A helical minibinder against a Chitinophaga DinB family protein

The starting design is an 82-residue helical minibinder that lays its second helix across a DinB family protein from Chitinophaga, with the first and third helices reaching target loops on either side. All structures here are predictions, and every change in binding is calculated from those modelled interfaces, not measured.

Target sequence: MKNELLAELDKNSEELFRLLSSFSHEAFNAVPFPGSWTPGQVAKHLSMSETGVAEVLFGNTRPTERPANEQVPAIRATFLDFDIKFKSPDVIDPRMQEYFQEKLIASFRDSREKLRKAIGELDLTETVADFEFPGFGFLTRQEMINFAIVHSIRHTRQLKNIAEKVLS

Starting design: MSLEEKLYKVAEKVGPLYDFAVDYFYELRDSDISDEDLEKIKENLKKFKKRHAEGGNKDLAELGELMIEFIESVLEEREKKK

Backbone model:
Amino acid sequence: MKNELLAELDKNSEELFRLLSSFSHEAFNAVPFPGSWTPGQVAKHLSMSETGVAEVLFGNTRPTERPANEQVPAIRATFLDFDIKFKSPDVIDPRMQEYFQEKLIASFRDSREKLRKAIGELDLTETVADFEFPGFGFLTRQEMINFAIVHSIRHTRQLKNIAEKVLS
Amino acid sequence: MSLEEKLYKVAEKVGPLYDFAVDYFYELRDSDISDEDLEKIKENLKKFKKRHAEGGNKDLAELGELMIEFIESVLEEREKKK
């Protein structure tokens, strides 16, 4: 289980950081088409989310009184259905700002390493206590880690679609 | 401001994990989740909103309210397509 999660995270990291580095500075901060985030906005979103996940993984926990993987199949199925279109064209991201591409990527690698460390070192059967997922309650470490991984895979596909439209 | 703009703005304000929770709700909208399960999530969100309002966490209570509105909008759209 830990080795599979680490392998999946590492495979995603390879593609994700290759894509992020492939954008010119201008393309990294440009809206590629109406209703889309910029590559910089996607990267910042992922970096901040994964920093938050790592913080709660290393935070307070309690014993789990249900199967520790109970919600993993639903979490993965929801994010990994690649036939679902990503966000409506009329969406406006309130985080409209420019990012220094190389600095943001370096910061994101640091966040990714914290997540990687948590997967390798912690008891993944415990329930995180410092974050209640709205509508779903308190999740186990492995449920939170699966969320982070499949969330990143979904946004990596978003970045790939952006790259195909702006770098061709 | 659209509901999506409000959701992400409040989520960013309360913490980065809530951006990720908002993303999950958008994926749920487009999934085959049942109307019954959406109603259960909505009931849990009402409790979430109430706890945070009573605890003085106005921004998390607002997030709960916006997520309830999101679920209601999904159920309305599904009813229109019947």
């Amino acid at each position: 289980m830990k080795n599979e999660l680490l392998a999946e995270l590492d495979k995603n990291s390879e593609e994700l950081f290759r894509l992020l580095s492939s954008f010119s500075h201008e393309a990294f901060n440009a809206v590629p088409f109406p209703g889309s985030w910029t590559p910089g906005q996607v990267a910042k979103h992922l970096s901040m989310s994964e920093t938050g996940v790592a913080e709660v993984l290393f935070g307070n926990t309690r014993p789990t009184e249900r199967p520790a993987n109970e919600q993993v199949p639903a979490i993965r199925a929801t994010f990994l259905d690649f036939d679902i279109k990503f966000k409506s064209p009329d969406v406006i991201d309130p985080r409209m700002q420019e990012y220094f591409q190389e600095k943001l990527i370096a910061s994101f690698r640091d966040s990714r390493e914290k997540l990687r460390k948590a997967i390798g070192e912690l008891d993944l059967t415990e329930t995180v206590a410092d974050f209640e997922f709205p509508g779903f309650g308190f999740l186990t470490r492995q449920e939170m880690i699966n969320f982070a991984i499949v969330h990143s895979i979904r946004h990596t596909r978003q970045l790939k679609n952006i790259a195909e439209k702006v770098l061709s | 401001m659209s509901l999506e703009e409000k959701l992400y703005k409040v989520a960013e304000k309360v913490g980065p994990l809530y951006d990720f929770a908002v993303d999950y709700f958008y994926e749920l909208r487009d999934s085959d989740i049942s109307d019954e399960d959406l109603e259960k999530i909505k009931e849990n969100l009402k409790k979430f909103k109430k706890r945070h309002a009573e605890g003085g966490n106005k921004d998390l209570a607002e997030l709960g309210e916006l997520m309830i509105e999101f679920i209601e909008s999904v159920l309305e759209e599904r009813e229109k397509k019947k």

On binder helix 2, Leu17, Phe20 and Tyr24 meet a hydrophobic stretch of the target that includes Val53, Phe79, Phe133 and Phe147, while Asp23 hydrogen-bonds to target His45, His151 and His155. Binder helix 1 runs beside the target loop from Val91 to Arg95, and helix 3 covers the loop from Glu132 to Phe136. Substitutions are always in the binder, and each variant is built on and compared with the working design, the best one so far.

Glu5Gln + Lys9Ala leaves computed binding about level, so the starting design stays in use. The neutral Gln5 rests against target Val91, where the glutamate lay against Ile92. Lys9 only grazes target Pro94, and alanine makes no lasting contact. Neither charge appears to contribute much at this edge.

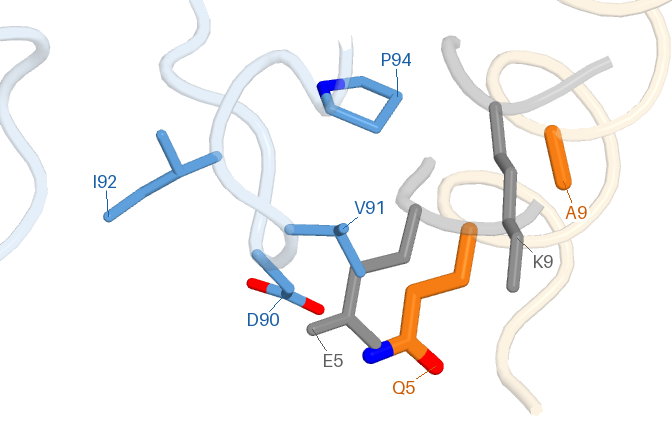
Close-up of Glu5Gln + Lys9Ala near target Val91, Ile92 and Pro94, with old side chains in gray, new ones in orange and target residues in blue. The close-ups each come from a single predicted structure, whose polar contacts are dashed; only those that persist from model to model count as bonds in the text.

Glu5Gln + Phe20Leu is expected to enhance affinity and becomes the working design. Leu20 keeps the phenylalanine's contacts with target Phe147 and His151 but no longer reaches Val53. Binder Tyr24 gains target Ile75, while binder Asp19 loses its salt bridge to Arg95. Gln5 only brushes target Ile92 and brought no gain in the previous pairing, so leucine is the likelier cause, perhaps because a smaller side chain lets the helix settle more comfortably.

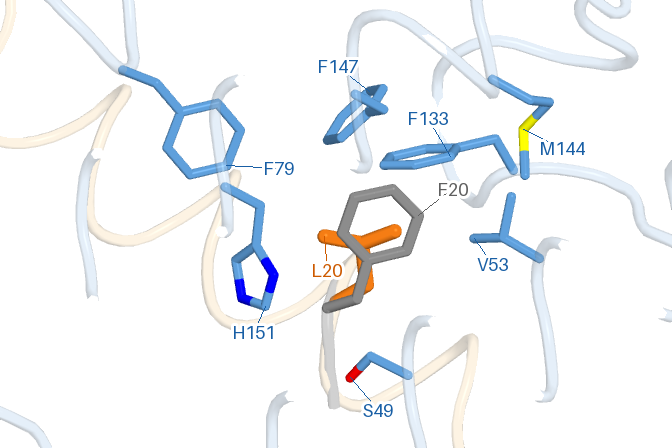
Close-up of Phe20Leu among target Val53, Phe79, Phe147 and His151.

With Leu20Phe + Arg29Lys, computed binding goes down sharply, and the pair is dropped. The restored ring lies against target Ser49, Val53, Ala148 and His151 instead of Phe147, and binder Tyr24 loses Ile75 again. Neither arginine nor lysine at position 29 holds a contact with the target. This supports the idea that leucine fits position 20 better, even though phenylalanine touches more of the target.

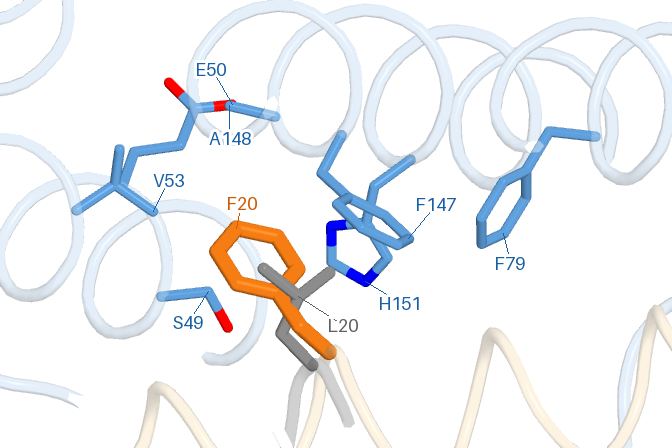
Close-up of Leu20Phe with target Ser49, Val53, Phe147, Ala148 and His151.

Glu4Ala + Glu27Ala + Asp30Glu outperforms the working design in silico and replaces it. Ala4 sits against target Pro89 instead of Val91, and the longer Glu30 reaches Ile84 and Lys87. Ala27 gives up salt bridges to target Lys85 and Arg154 but stays against Thr78 and Phe79, and binder Leu20 and Asp23 now also meet Phe79. Closer packing around that ring may outweigh the lost ion pairs, although the three substitutions are not tested separately.

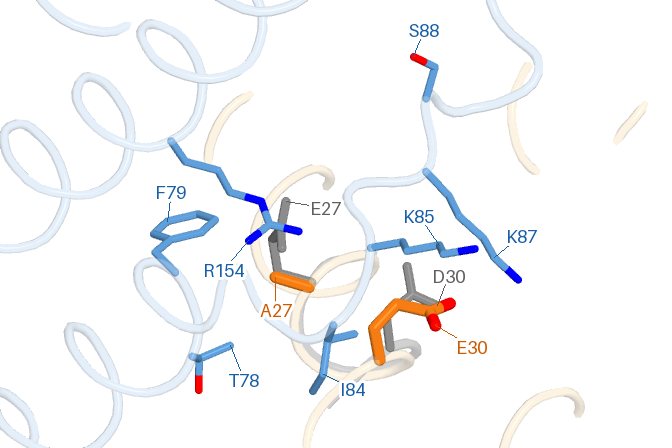
Close-up of Glu27Ala + Asp30Glu beside target Thr78, Phe79, Ile84, Lys87 and Arg154.

Gln5Lys + Tyr8Val makes little difference to predicted affinity and is not kept. Lys5 only skims target Asp90 and Val91. Valine is too short to maintain the contacts of Tyr8 with target Pro89 and Val91, which suggests that they are worth little in this design.

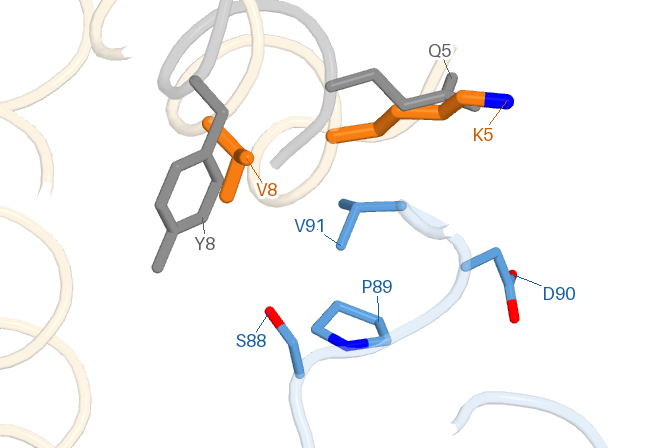
Close-up of Gln5Lys + Tyr8Val along target Pro89, Asp90 and Val91.

Pro16Gly + Tyr24Ala is expected to reduce affinity, so the working design stands. Gly16 loses the proline's contact with target Met48. Ala24 still meets target Phe79 and Phe133 but cannot span Ile75, Thr78, Phe136 and Phe147 as the tyrosine does. Emptying this largely hydrophobic pocket is a plausible cause, though the flexible glycine may also cost something.

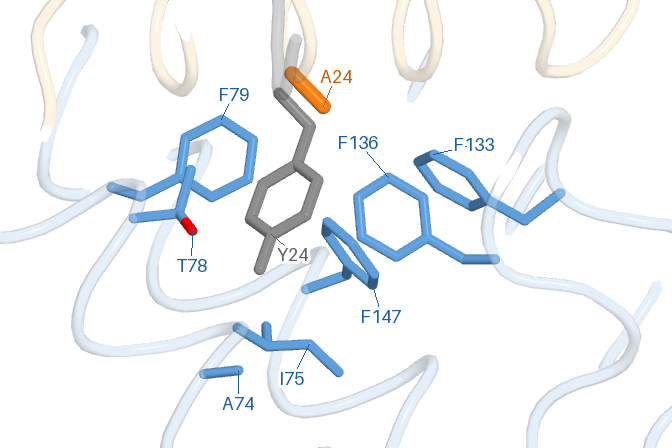
Close-up of Tyr24Ala among target Ile75, Thr78, Phe79, Phe133, Phe136 and Phe147.

Computed binding goes up with Glu12Val + Asp19Glu, which becomes the new working design. Glu12 pairs with target Arg95 but also sits close to the like-charged Asp93, whereas valine avoids that repulsion and lies against Pro94 and Arg95. Glu19, a methylene longer than aspartate, takes over the salt bridge to Arg95 and hydrogen-bonds to target His45. Binder Gln5 and Tyr8 gain hydrogen bonds to the target's Ile92 backbone and His45, respectively. The pair seems to move the negative charge to a more favorable spot.

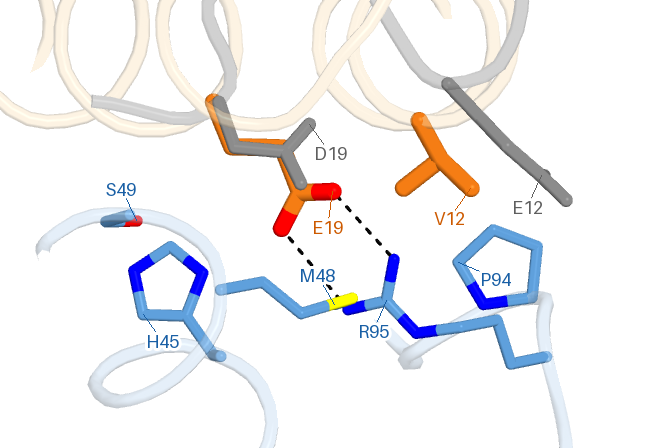
Close-up of Glu12Val + Asp19Glu with target His45, Pro94 and Arg95.

Tyr8Phe + Ile41Leu + Leu45Ala underperforms by a wide margin in silico and is discarded. Phe8 stays against target Trp37 and Pro94 but lacks the hydroxyl that bonded to His45. Leu41 touches target Gly135 and Phe136, just as isoleucine does. Ala45 loses target Pro134 and hardly reaches Gly135, and binder Tyr24 slips off Ile75 and Phe133. Lost hydrophobic cover over the Pro134 loop could explain the drop, but the substitutions cannot be separated here.

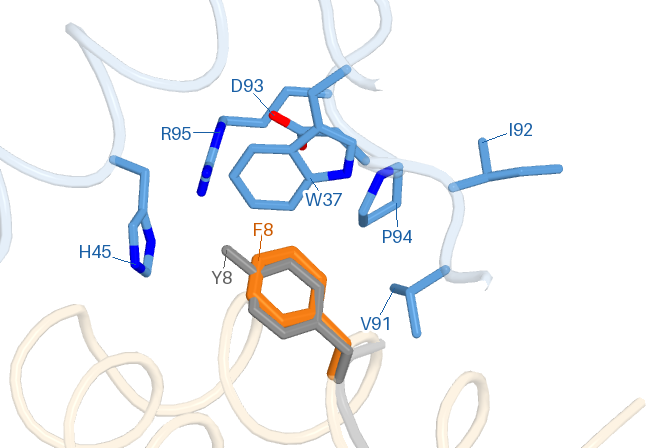
Close-up of Tyr8Phe near target Trp37, His45, Val91 and Pro94.

Predicted affinity holds steady with Phe25Tyr + Tyr26Phe + Ile41Thr, and the working design is unchanged. Tyr25 keeps target Phe136 and adds a hydrogen bond to the Pro134 backbone. Phe26 retains target Pro89 and Val91, and Thr41 retains Gly135 and Phe136. Binder Asp32 comes near the like-charged target Asp81, which might offset the new bond.

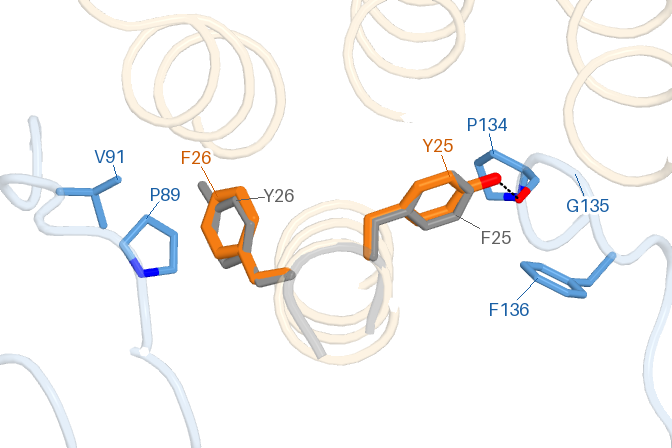
Close-up of Phe25Tyr + Tyr26Phe with target Pro89, Val91, Pro134 and Phe136.

Leu17Phe + Leu45Lys is expected to reduce affinity greatly and is set aside. The variant cannot be placed reliably on the target, so only the old contacts offer clues. Leu17 fits against target Gly52, Val53, Val56 and Phe131, where a ring may be too bulky. Lysine would put a charge where Leu45 covers target Pro134 and Gly135. Either could be responsible.

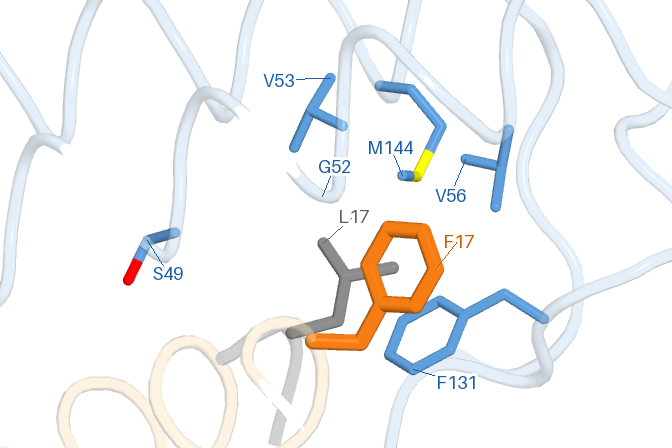
Close-up of Leu17Phe at target Gly52, Val53, Val56 and Phe131.

Ala4Arg + Phe48Ala performs on a par with the working design in silico and is not adopted. Arg4 meets target Pro89 as alanine does. Ala48 loses target Pro134 and nearly all contact with Glu132, while binder Phe25 shifts from Phe136 to Pro134, possibly compensating. Binder Tyr8 also loses its hydrogen bond to target His45, so that bond appears dispensable.

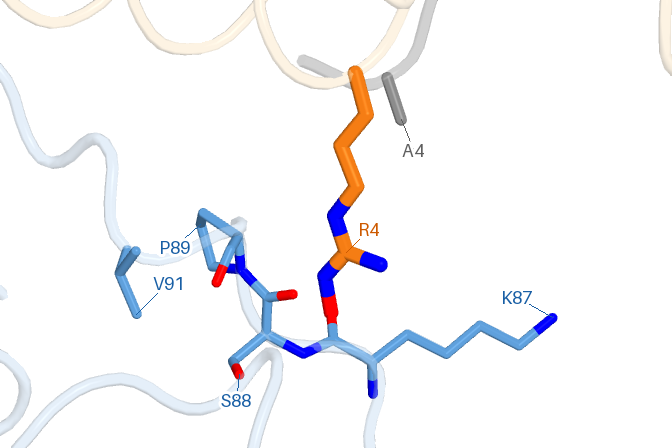
Close-up of Ala4Arg beside target Lys87, Pro89 and Val91.

Ala4Leu + Ala27Gln also leaves computed binding essentially unchanged, and the alanines stay. Leu4 leans on target Val91 instead of Pro89. Gln27 keeps target Phe79 and hydrogen-bonds to Arg154 and the Thr78 backbone, while binder Tyr8 loses Trp37 and its bond to His45. Position 27 apparently has room for a longer neutral side chain, but the added bonds bring no net gain.

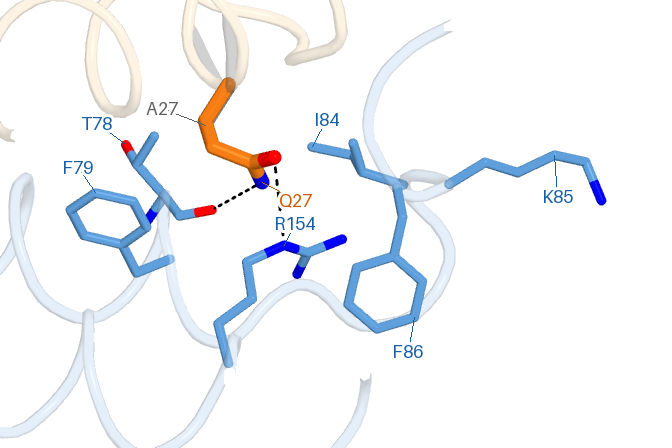
Close-up of Ala27Gln with target Thr78, Phe79 and Arg154.

Computed binding goes down with Val12Gln + Ala21Met, so neither is retained. Gln12 keeps target Pro94 and Arg95 and adds a hydrogen bond to Asp93. Met21 extends beyond target Phe133 and Pro134 to Phe136 and Phe147. Meanwhile, binder Gln5 and Tyr8 lose their hydrogen bonds to the target. The contacts do not clearly explain the decline, though methionine may crowd a space that suits alanine.

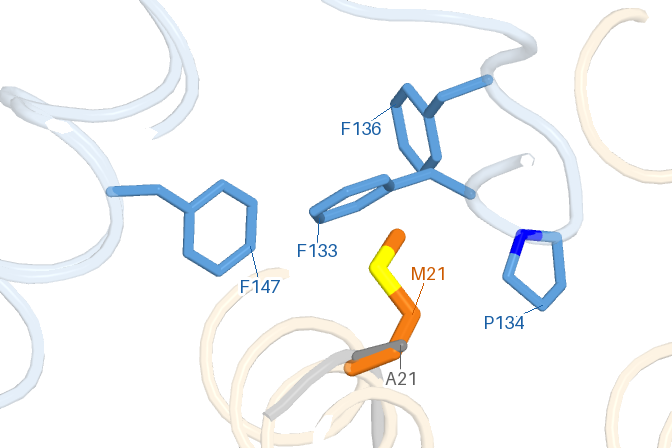
Close-up of Ala21Met among target Phe133, Pro134, Phe136 and Phe147.

Glu19Trp + Tyr24Ile underperforms heavily in silico and is rejected. Trp19 lies against target Trp37 and His45 but forfeits both the hydrogen bond to His45 and the salt bridge to Arg95. Ile24 keeps target Phe79, Phe133 and Phe147 while losing Ile75, Thr78 and Phe136. Hydrophobicity alone seems insufficient, since the first site offers polar partners and the second probably needs the reach of a ring.

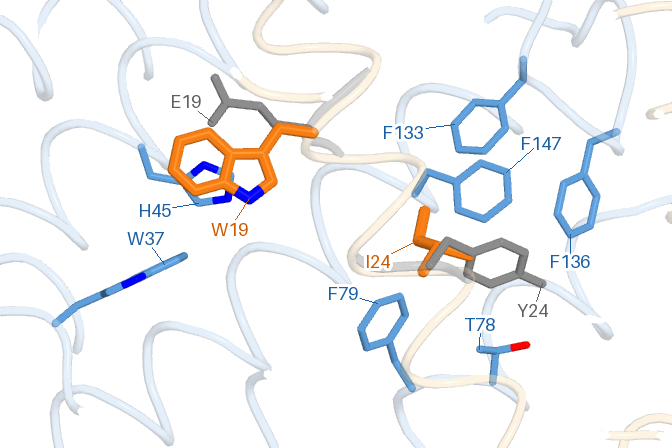
Close-up of Glu19Trp + Tyr24Ile with target Trp37, His45, Phe79, Phe133 and Phe147.

Ala4Glu + Glu30Asp has no appreciable effect on predicted affinity, and the working design remains. Glu4 only grazes target Val91, and Asp30 rests against Lys85, which Glu30 touches lightly. Since both substitutions restore starting residues at little cost, removal of Glu27 probably supplied the earlier gain from the triple substitution.

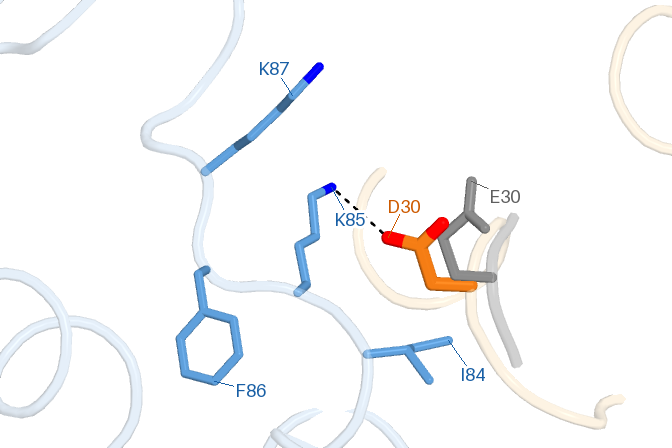
Close-up of Glu30Asp near target Ile84, Lys85 and Lys87.

Leu20Val + Tyr24Arg is expected to reduce affinity and is not taken further. Val20 keeps target Phe147 and His151 but trades Phe79 for Ser49 and Phe133. Arg24 hydrogen-bonds to target Gln71 and still meets Phe79, Phe136 and Phe147, yet loses Ile75, Thr78 and Phe133. A charged group among aromatic rings is likely a poor replacement for tyrosine, and the shorter valine may add to the loss.

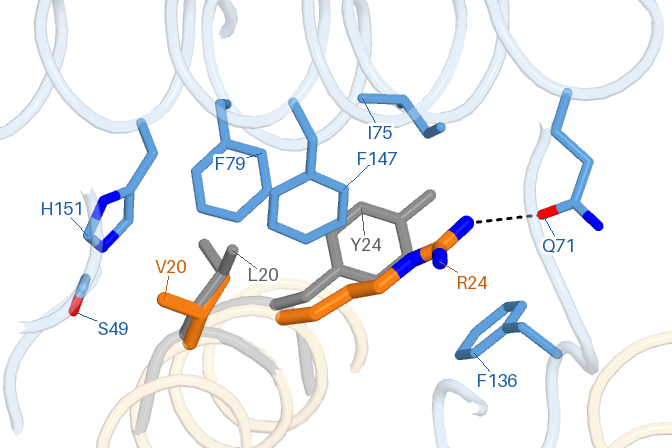
Close-up of Leu20Val + Tyr24Arg with target Ser49, Gln71, Phe79, Phe147 and His151.

The best design overall carries Glu4Ala + Glu5Gln + Glu12Val + Asp19Glu + Phe20Leu + Glu27Ala + Asp30Glu. Its interface is modelled with confidence, and it far outperforms the starting design in silico.

Final design: MSLAQKLYKVAVKVGPLYELAVDYFYALRESDISDEDLEKIKENLKKFKKRHAEGGNKDLAELGELMIEFIESVLEEREKKK

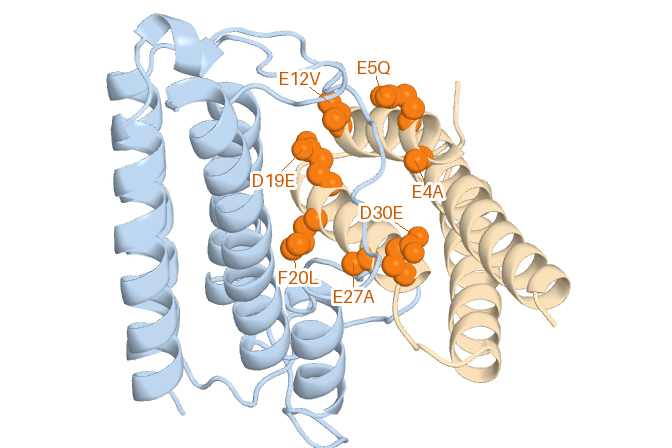
The whole final complex, with the target in pale blue, the binder in pale orange and side chains that differ from the start as orange spheres.

Against this target, the predictions favor a closely fitted hydrophobic face on binder helix 2: leucine at 17 against target Val53 and Val56, leucine at 20 against Phe147 and His151, a small residue at 21, and tyrosine at 24 spanning the pocket around Phe79 and Phe133. On helix 3, they favor Leu45 over target Pro134 and Gly135. The preferred polar arrangement has binder Glu19 reaching target His45 and Arg95, with valine at 12 and a neutral residue at 27. Binder Asp23 keeps its bonds to the target histidines, though it is never varied.

Binder positions 4, 5, 30 and 48 look tolerant. The predictions argue against phenylalanine at 17 or 20, extra bulk at 21, replacing Tyr24, a small or charged residue at 45, and an acid beside target Asp93, although each of these inferences rests on substitutions made in combination.